Scientist: The target is CbiF, the cobalt-precorrin-4 C(11)-methyltransferase of vitamin B12 biosynthesis.

Its sequence: MIHFVGAGPGAVDLITVRGKTLLEAADVIIYAGSLVNPELLTYKKESCRVYNSAKMTLDEVIDVMKESTDNGEMVVRLHTGDPSIYGAIREQMDRLDTLNIEYNVTPGVSSFFGAAATLKKEYTLPNVSQTVIITRMAGRTPVPEKEEIALLASHNATMVIFLSTGMLEALRERLLVGGYRKDTPAAIVYKATWDDEKKFICTVDTLPEVARENNITKTALIIVGDFLGNEYELSKLYDPSFTHEFREASK

The starting minibinder, 69 residues long: NEDDLTEEEKELKKEFARELARAVAKRLKDGGYSEEEREEILARLKRYAVEKYGEFVLLAVLEVIHEYQ

Co-folded model of the target and the binder:
């Protein structure tokens, strides 16, 4: 039985209770050493075998899963954050489907939730943005033309960009072309919730300079939006004039 | 390379450029920008579209910009 498990954003106590329980019971753990905090391995039992997928091909990862399954063993495939957000689990699941190997997925805390917690901010604010756009700069994997960042920027919504390369000059240009202002608040969050986490509040215009000055080229979230500012309207949930299922609106 | 594109590929790139230009022009109309800000964003749009798709899309971009005046 294969379990794809979200490891959370970095801090070991941000794994889910279910994820931790699975790690404690696993006969085999496969984790990406460059992306997953290795301190999570302290939850494993003594007999558990550990593989670092950063040193393996996809075929080698699938071979371990198949061999372990054939031996009646339980495998945890440990992915950073949440497996559904740029986790590359679809290729592995397709291979397991072809092999008739059963698997389950346990969700985790994505790094962009860790980033909001670190910033002490709320992504969705009334009359600021009711939408969070999660996207990335094109790298080895192309991005559909209708999802290009300049086009997405035209909504002036909260945007979270997963940075995998040092392309911040290009990113700034796309954000500005799409209509974000030069002084639109932005943040760079490096390794959110890890011990060596770094965060920088800046603007769309200053993103490349701030990243360069602080040697941030990879493993960061770029967060853009007026939600980082001070202006917003209160949620209707706490508005005394709003009728709620469990209370009547007041005047 | 522009010279290696079929007419079909050129028309597709023109349509992508028009779509971007419409989104930006609409944002500029609705977004409370100063005249200076609008002019700067439009200059960036033209430059970006040409850099991304090729010089041949510039007329399509200009036509969209003029439609939103």
């Amino acid at each position: 039985m294969i379990h794809f498990v979200g490891a959370g954003p970095g801090a070991v106590d941000l794994i889910t209770v279910r994820g931790k329980t699975l790690l404690e019971a696993a006969d085999v753990i496969i984790y990406a050493g460059s992306l997953v905090n290795p301190e999570l391995l302290t939850y494993k039992k003594e007999s558990c075998r550990v593989y670092n997928s950063a040193k393996m091909t996809l075929d080698e990862v699938i071979d371990v899963m198949k061999e372990s399954t054939d031996n009646g063993e339980m495998v945890v495939r440990l992915h950073t954050g949440d497996p559904s957000i740029y986790g590359a689990i679809r290729e592995q699941m397709d291979r397991l489907d072809t092999l008739n190997i059963e698997y389950n997925v346990t969700p985790g805390v994505s790094s962009f939730f860790g980033a909001a917690a670190t910033l002490k901010k709320e992504y969705t604010l009334p009359n600021v943005s009711q939408t969070v756009i999660i996207t990335r700069m094109a790298g080895r994997t192309p991005v559909p033309e209708k999802e290009e960042i300049a086009l997405l920027a035209s909504h002036n919504a909260t945007m979270v960009i997963f940075l995998s390369t040092g392309m911040l000059e290009a990113l700034r240009e796309r954000l500005l072309v799409g209509g974000y202002r030069k002084d639109t608040p932005a943040a760079i969050v490096y390794k959110a919730t890890w011990d060596d986490e770094k965060k920088f509040i800046c603007t769309v215009d200053t993103l490349p300079e701030v990243a360069r000055e602080n040697n941030i080229t990879k493993t960061a979230l770029i967060i853009v939006g007026d939600f980082l500012g001070n202006e917003y309207e209160l949620s209707k949930l706490y508005d005394p004039s709003f009728t709620h299922e469990f209370r009547e609106a007041s005047k | 390379n522009e010279d290696d594109l079929t007419e079909e590929e050129k028309e597709l790139k023109k349509e992508f450029a028009r779509e971007l230009a419409r989104a930006v022009a609409k944002r500029l109309k609705d977004g409370g920008y100063s005249e200076e800000e609008r002019e700067e964003i439009l200059a960036r749009l033209k430059r970006y579209a040409v850099e991304k798709y090729g010089e041949f899309v510039l007329l399509a971009v200009l036509e969209v910009i003029h439609e939103y005046q």

Where does it sit?

Colleague: Its first two helices and their connecting loop lie against target residues between Glu145 and Asn156 and between Glu173 and Lys182. Throughout, residues numbered above 69 are the target's, and the rest are the binder's. All structures and changes in binding are computed, not measured.

Scientist: The first variant has F16N in helix 1, with E40Y and R44Y in helix 2. Phe16 rests on Glu145, Glu40 pairs with Lys182, and Arg44 pairs with Glu173 while touching Leu176. Is it a poorer binder than the start?

Colleague: Yes, it is predicted to be far poorer, with no reliable placement on the target. Losing two salt bridges and an aromatic contact together is a plausible cause.

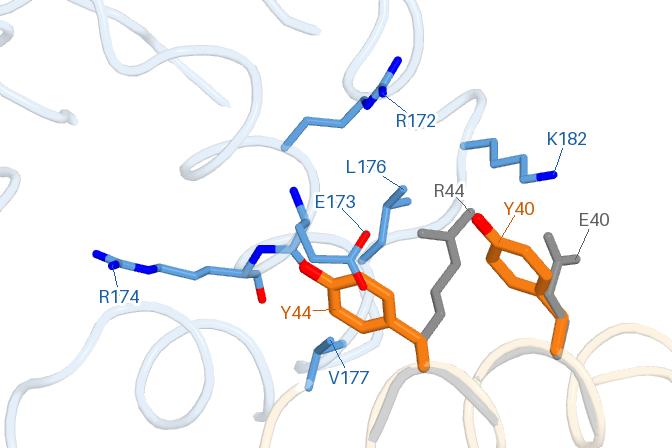
R44Y and E40Y overlaid on the earlier pose near Glu173 and Lys182, with old side chains gray, new ones orange and target residues blue. Throughout, dashed lines are the polar contacts of just the one model drawn; the description keeps to bonds found in a majority of the models.

Scientist: The loop's Tyr33 hydrogen-bonds to the Gly179 backbone. In helix 2, Tyr48 covers Glu148, Ala150, Arg174 and Val177, and Lys52 pairs with Glu145 and Glu148. Verdict on Y33F, Y48H and K52R?

Colleague: Strongly detrimental, by prediction, and the pose is uncertain. Phenylalanine lacks tyrosine's hydroxyl and histidine offers a smaller, more polar ring, so either could contribute.

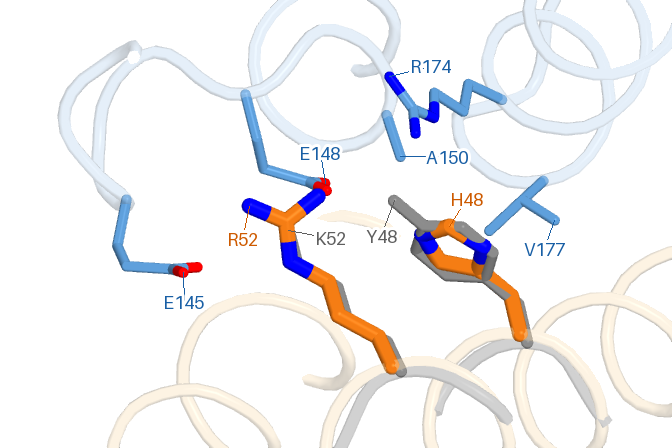
Y48H and K52R overlaid on the earlier pose near Glu145, Glu148 and Arg174.

Scientist: In helix 1, Leu20 lies against Ala150 and Leu151, and Ala23 grazes Leu151 and Ser154. How do you rate L20M and A23G with K52R?

Colleague: Most likely very harmful, as modelled. No dependable complex emerges. Glycine may loosen the helix, and flexible methionine may fit the nonpolar patch less well.

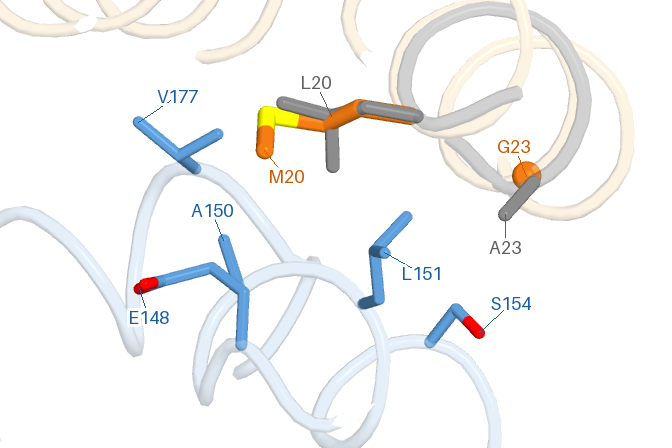
L20M and A23G beside Ala150, Leu151 and Ser154.

Scientist: Phe16 contacts Glu145, the loop's Gly32 brushes Arg181, and Glu55 in helix 3 has no lasting target contact. Do F16W, G32D and E55Q weaken or strengthen the association?

Colleague: They are predicted to strengthen it, so all three carry forward in the best design so far. Trp16 still rests on Glu145, and Asp32 takes over from Gly31 in making a backbone hydrogen bond to Arg181. A broader ring or a negative charge near that arginine may help, but no mutation is isolated.

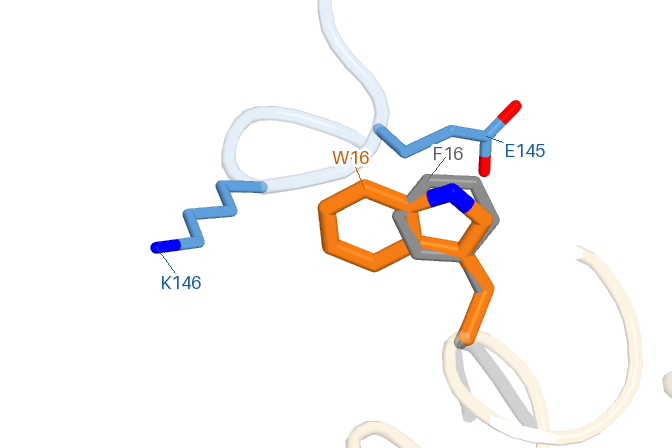
F16W beside Glu145 and Lys146.

Scientist: Y33E and R44S replace the ring lying on Arg181 and the partner of Glu173. Is this variant a poorer binder than the best design so far?

Colleague: Yes, much poorer in the prediction, with no clear pose. Serine is probably too short to replace arginine, and glutamate cannot supply an aromatic face.

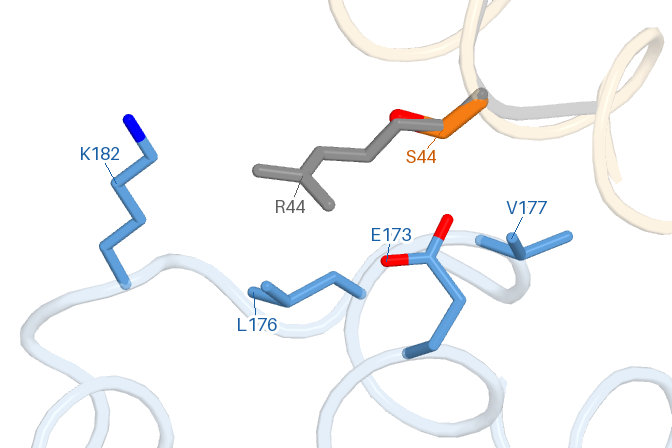
R44S overlaid on the earlier pose near Glu173 and Leu176.

Scientist: Along helix 1, Trp16 touches Glu145, Val24 skims Val177 and Gly178, and Arg27 lies against Ser154 and Asn156. Verdict on W16M, V24Q and R27I?

Colleague: Computed to be highly detrimental. The binder cannot be placed confidently. Polarity may be mismatched twice, with glutamine facing a nonpolar spot and isoleucine a polar one.

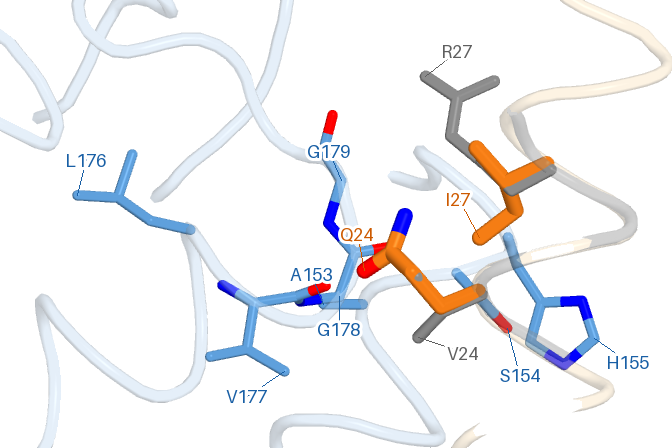
R27I and V24Q overlaid on the earlier pose near Ser154, Val177 and Gly178.

Scientist: Rate W16K, E40Y and K52R, which alter the ring on Glu145, the partner of Lys182 and the lysine bridging Glu145 and Glu148.

Colleague: The expected effect is severe harm, and the pose is unresolved. Added positive charge near Glu145 apparently cannot offset the other changes. K52R keeps its charge, and its own effect remains unclear.

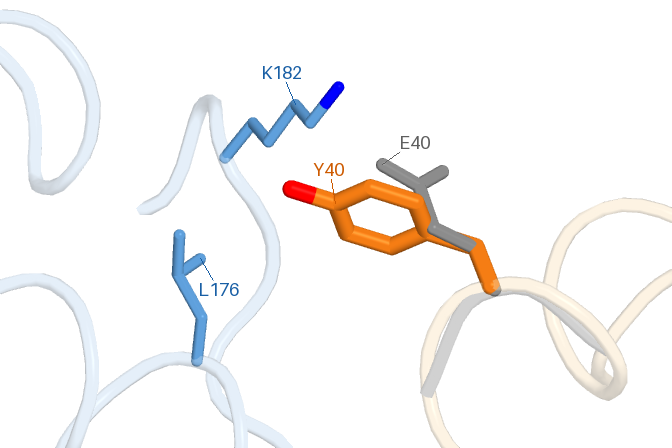
E40Y overlaid on the earlier pose near Leu176 and Lys182.

Scientist: Leu20 meets Ala150 and Leu151, Arg27 meets Ser154 and Asn156, and Ile41 in helix 2 lightly touches Leu176, Val177 and Gly179. Do L20K, R27K and I41L weaken or strengthen binding?

Colleague: They greatly weaken predicted binding, leaving no trustworthy pose. I suspect Lys20, since burying a charge against nonpolar residues is costly, though the subtler mutations may also matter.

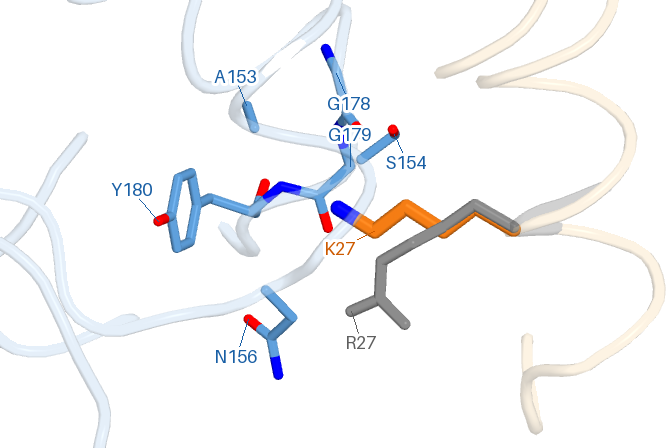
R27K overlaid on the earlier pose near Ser154 and Asn156.

Scientist: Next come D30N and Y48F. Asp30 in helix 1 has no steady target partner, while Tyr48 at this stage hydrogen-bonds to Glu148 and Arg174. A poorer binder?

Colleague: No, it is predicted to be better, and both mutations join the best design so far. Phe48 loses those hydrogen bonds but still covers Glu148, Ala150, Arg174 and Val177, while Lys52 comes near the like-charged Arg174. The ring seems to matter more than its hydroxyl, though these contacts do not explain the gain, and D30N may contribute.

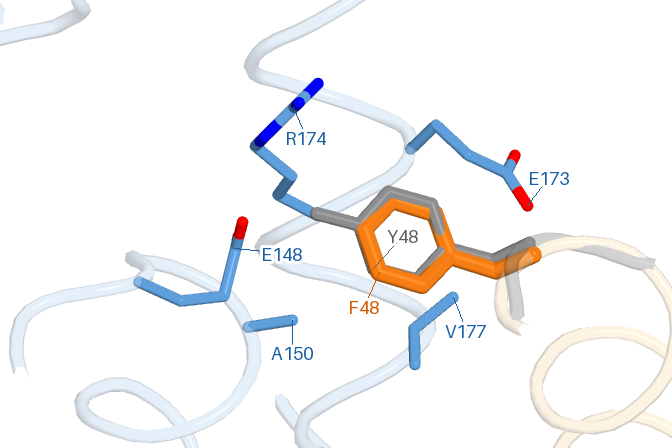
Y48F beside Glu148, Ala150, Arg174 and Val177.

Scientist: Verdict on Y33W, F48D and Y53A? They change the loop's contact with Gly179 and Arg181, that same Phe48 ring, and a helix 2 tyrosine hydrogen-bonded to Glu145.

Colleague: Heavily detrimental in the model, with no convincing placement. Asp48 would put negative charge near Glu148, Ala53 cannot keep the hydrogen bond, and Trp33 may crowd the loop.

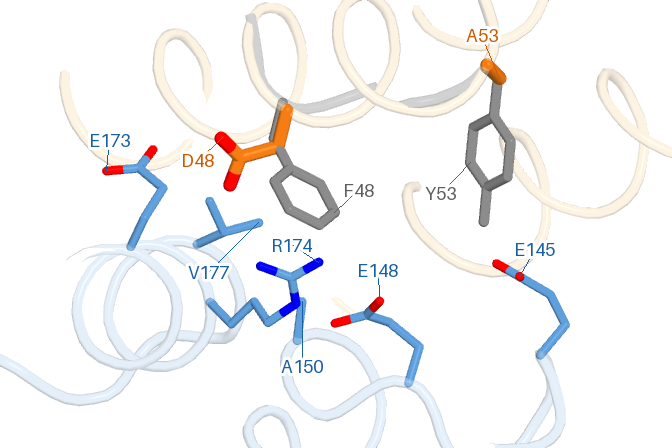
F48D and Y53A overlaid on the earlier pose near Glu145, Glu148 and Val177.

Scientist: Rate F48V, K52N and Y53Q. The old side chains together engage Glu145 and Glu148, with Phe48 also reaching Ala150, Arg174 and Val177.

Colleague: Very harmful, the prediction suggests. Val48 touches only Glu173 and Val177, Asn52 meets Glu148 without a salt bridge, and Gln53 hardly reaches Glu145. Lys13 gains a salt bridge to Glu145, but Arg27 leaves Ser154 and Asn156, and Asp32 loses its bond to Arg181. The shorter side chains probably cannot span this surface.

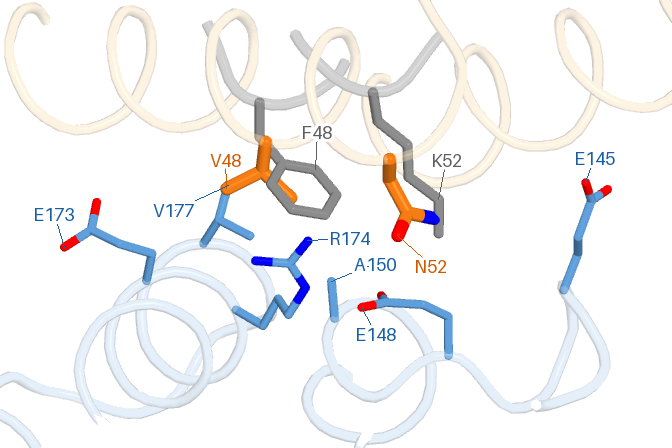
F48V and K52N beside Glu145, Glu148, Glu173 and Val177.

Scientist: In helix 2, Ile41 only brushes Leu176, Val177 and Gly179, and Ala43 makes no persistent target contact. Do I41V and A43S weaken or strengthen the association?

Colleague: They weaken it in the prediction, though less drastically than the other setbacks. Val41 no longer reaches Gly179, and packing is lost between Val24 and Val177 and between Tyr33 and Gly179, although Arg27 gains hydrogen bonds. Ile41 may support its neighbours, or serine may destabilize the helix.

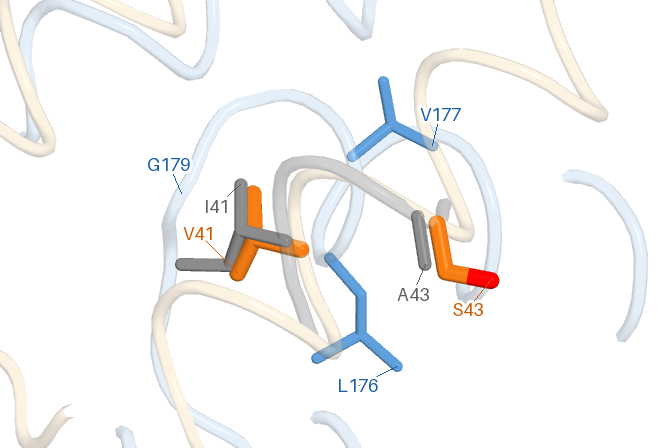
I41V and A43S with Leu176, Val177 and Gly179.

Scientist: Ala23 just reaches Leu151 and Ser154, and Leu45 in helix 2 presses on Val177. Is the A23Y, L45V variant a poorer binder?

Colleague: Yes, it is expected to be far poorer. Tyr23 gains packing against Leu151 and His155, but Val45 scarcely meets Val177, and Val24 shifts from Val177 to Gly178. The new aromatic contact seemingly cannot make up for a looser fit around Val177.

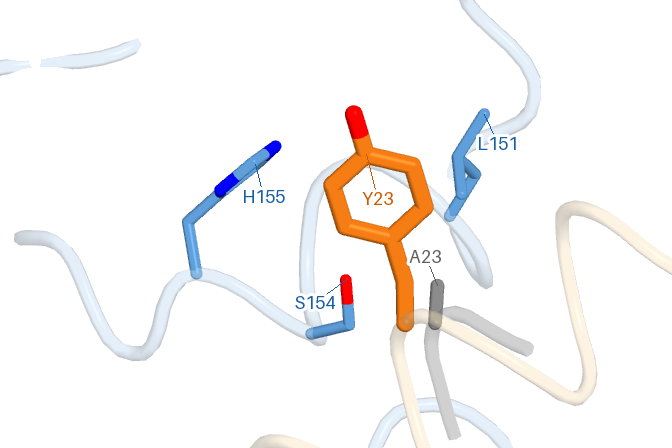
A23Y beside Leu151, Ser154 and His155.

Scientist: On helix 2, Glu37 pairs with Arg181, and Arg44 with Glu173. Verdict on E37D and R44Y?

Colleague: Predicted to be sharply detrimental. Asp37 switches to Lys182, while Tyr44 hydrogen-bonds to Arg172 and leans on Glu173. Leu20 loses Ala150 and Leu151, suggesting that the binder shifts at the expense of its nonpolar contacts.

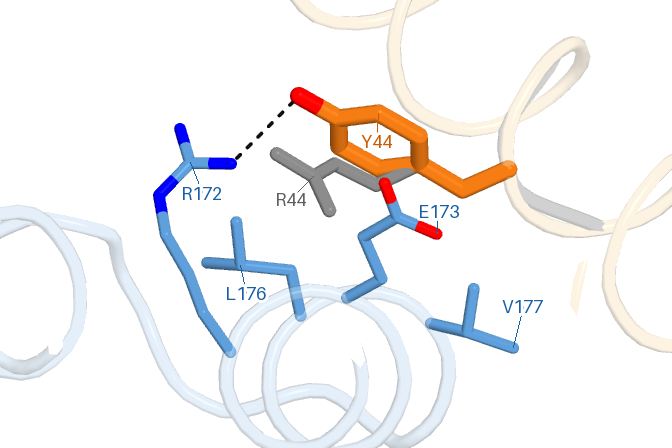
R44Y near Arg172 and Glu173, with the old binder overlaid on the new pose.

Scientist: Rate A23Y, Y33N and E40Y. They replace the small residue by Leu151, the loop's ring on Gly179 and Arg181, and the partner of Lys182.

Colleague: Most likely very harmful to predicted binding, and no pose is secure. Asparagine probably cannot match tyrosine's reach, and the new tyrosines add bulk while removing a salt bridge.

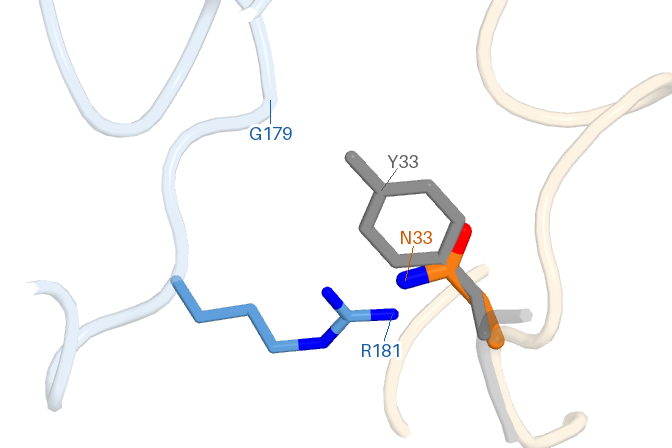
Y33N overlaid on the earlier pose near Gly179 and Arg181.

Scientist: Asp32 holds Arg181 by a backbone hydrogen bond, and Glu37 holds it by a salt bridge. Do D32E and E37D weaken or strengthen the association?

Colleague: They weaken it greatly, as computed. Neither new residue keeps steady contact with the target, and Tyr33 loses its hydrogen bond to Gly179. The charges are unchanged, so side-chain length and loop geometry are the likely issues.

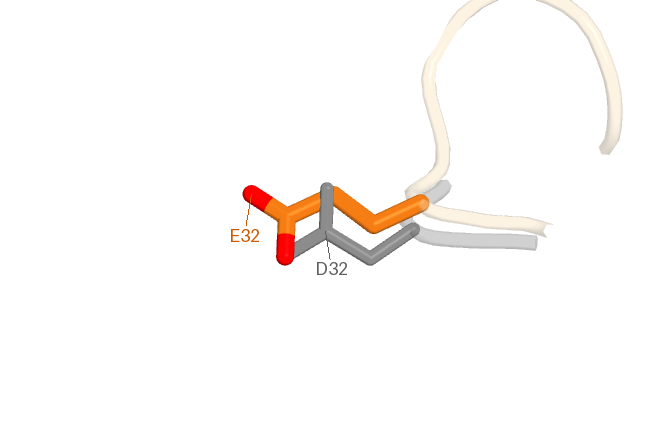
D32E with the old binder overlaid on the new pose and no target residue close enough to draw.

Scientist: Which design is best overall?

Colleague: The one carrying F16W, D30N, G32D, Y48F and E55Q. It is predicted to bind better than the start, and its interface is modelled with confidence.

Its sequence: NEDDLTEEEKELKKEWARELARAVAKRLKNGDYSEEEREEILARLKRFAVEKYGQFVLLAVLEVIHEYQ

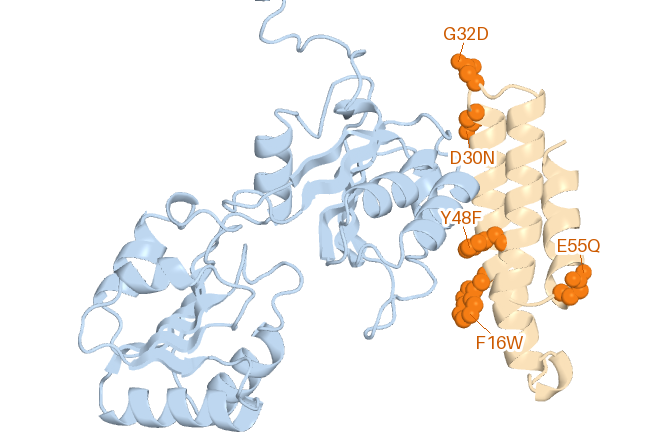
The final complex, with the target pale blue, the binder pale orange and side chains that differ from the start as orange spheres.

Scientist: What does this target want from a binder?

Colleague: The predictions favor a nonpolar centre, with Leu20 on Ala150 and Leu151, and Val24, Leu45 and Phe48 around Val177, perhaps supported by Ile41. Position 48 suits an aromatic ring and needs no hydroxyl. Other rings flank this centre: Trp16 and Tyr53 on Glu145, and Tyr33 on Gly179 and Arg181.

Around the rim, they favor complementary charges of suitable length: Lys52 for Glu145 and Glu148, Arg44 and Arg47 for Glu173, Glu37 for Arg181, and Glu40 for Lys182. Asp32 adds its backbone hydrogen bond to Arg181, and Arg27 covers Ser154 and Asn156.

Because the mutations come in groups, individual roles are inferences. Still, the predictions argue against putting charge in the centre, shrinking its side chains, trading salt bridges for tyrosines, or treating aspartate and glutamate as interchangeable near Arg181.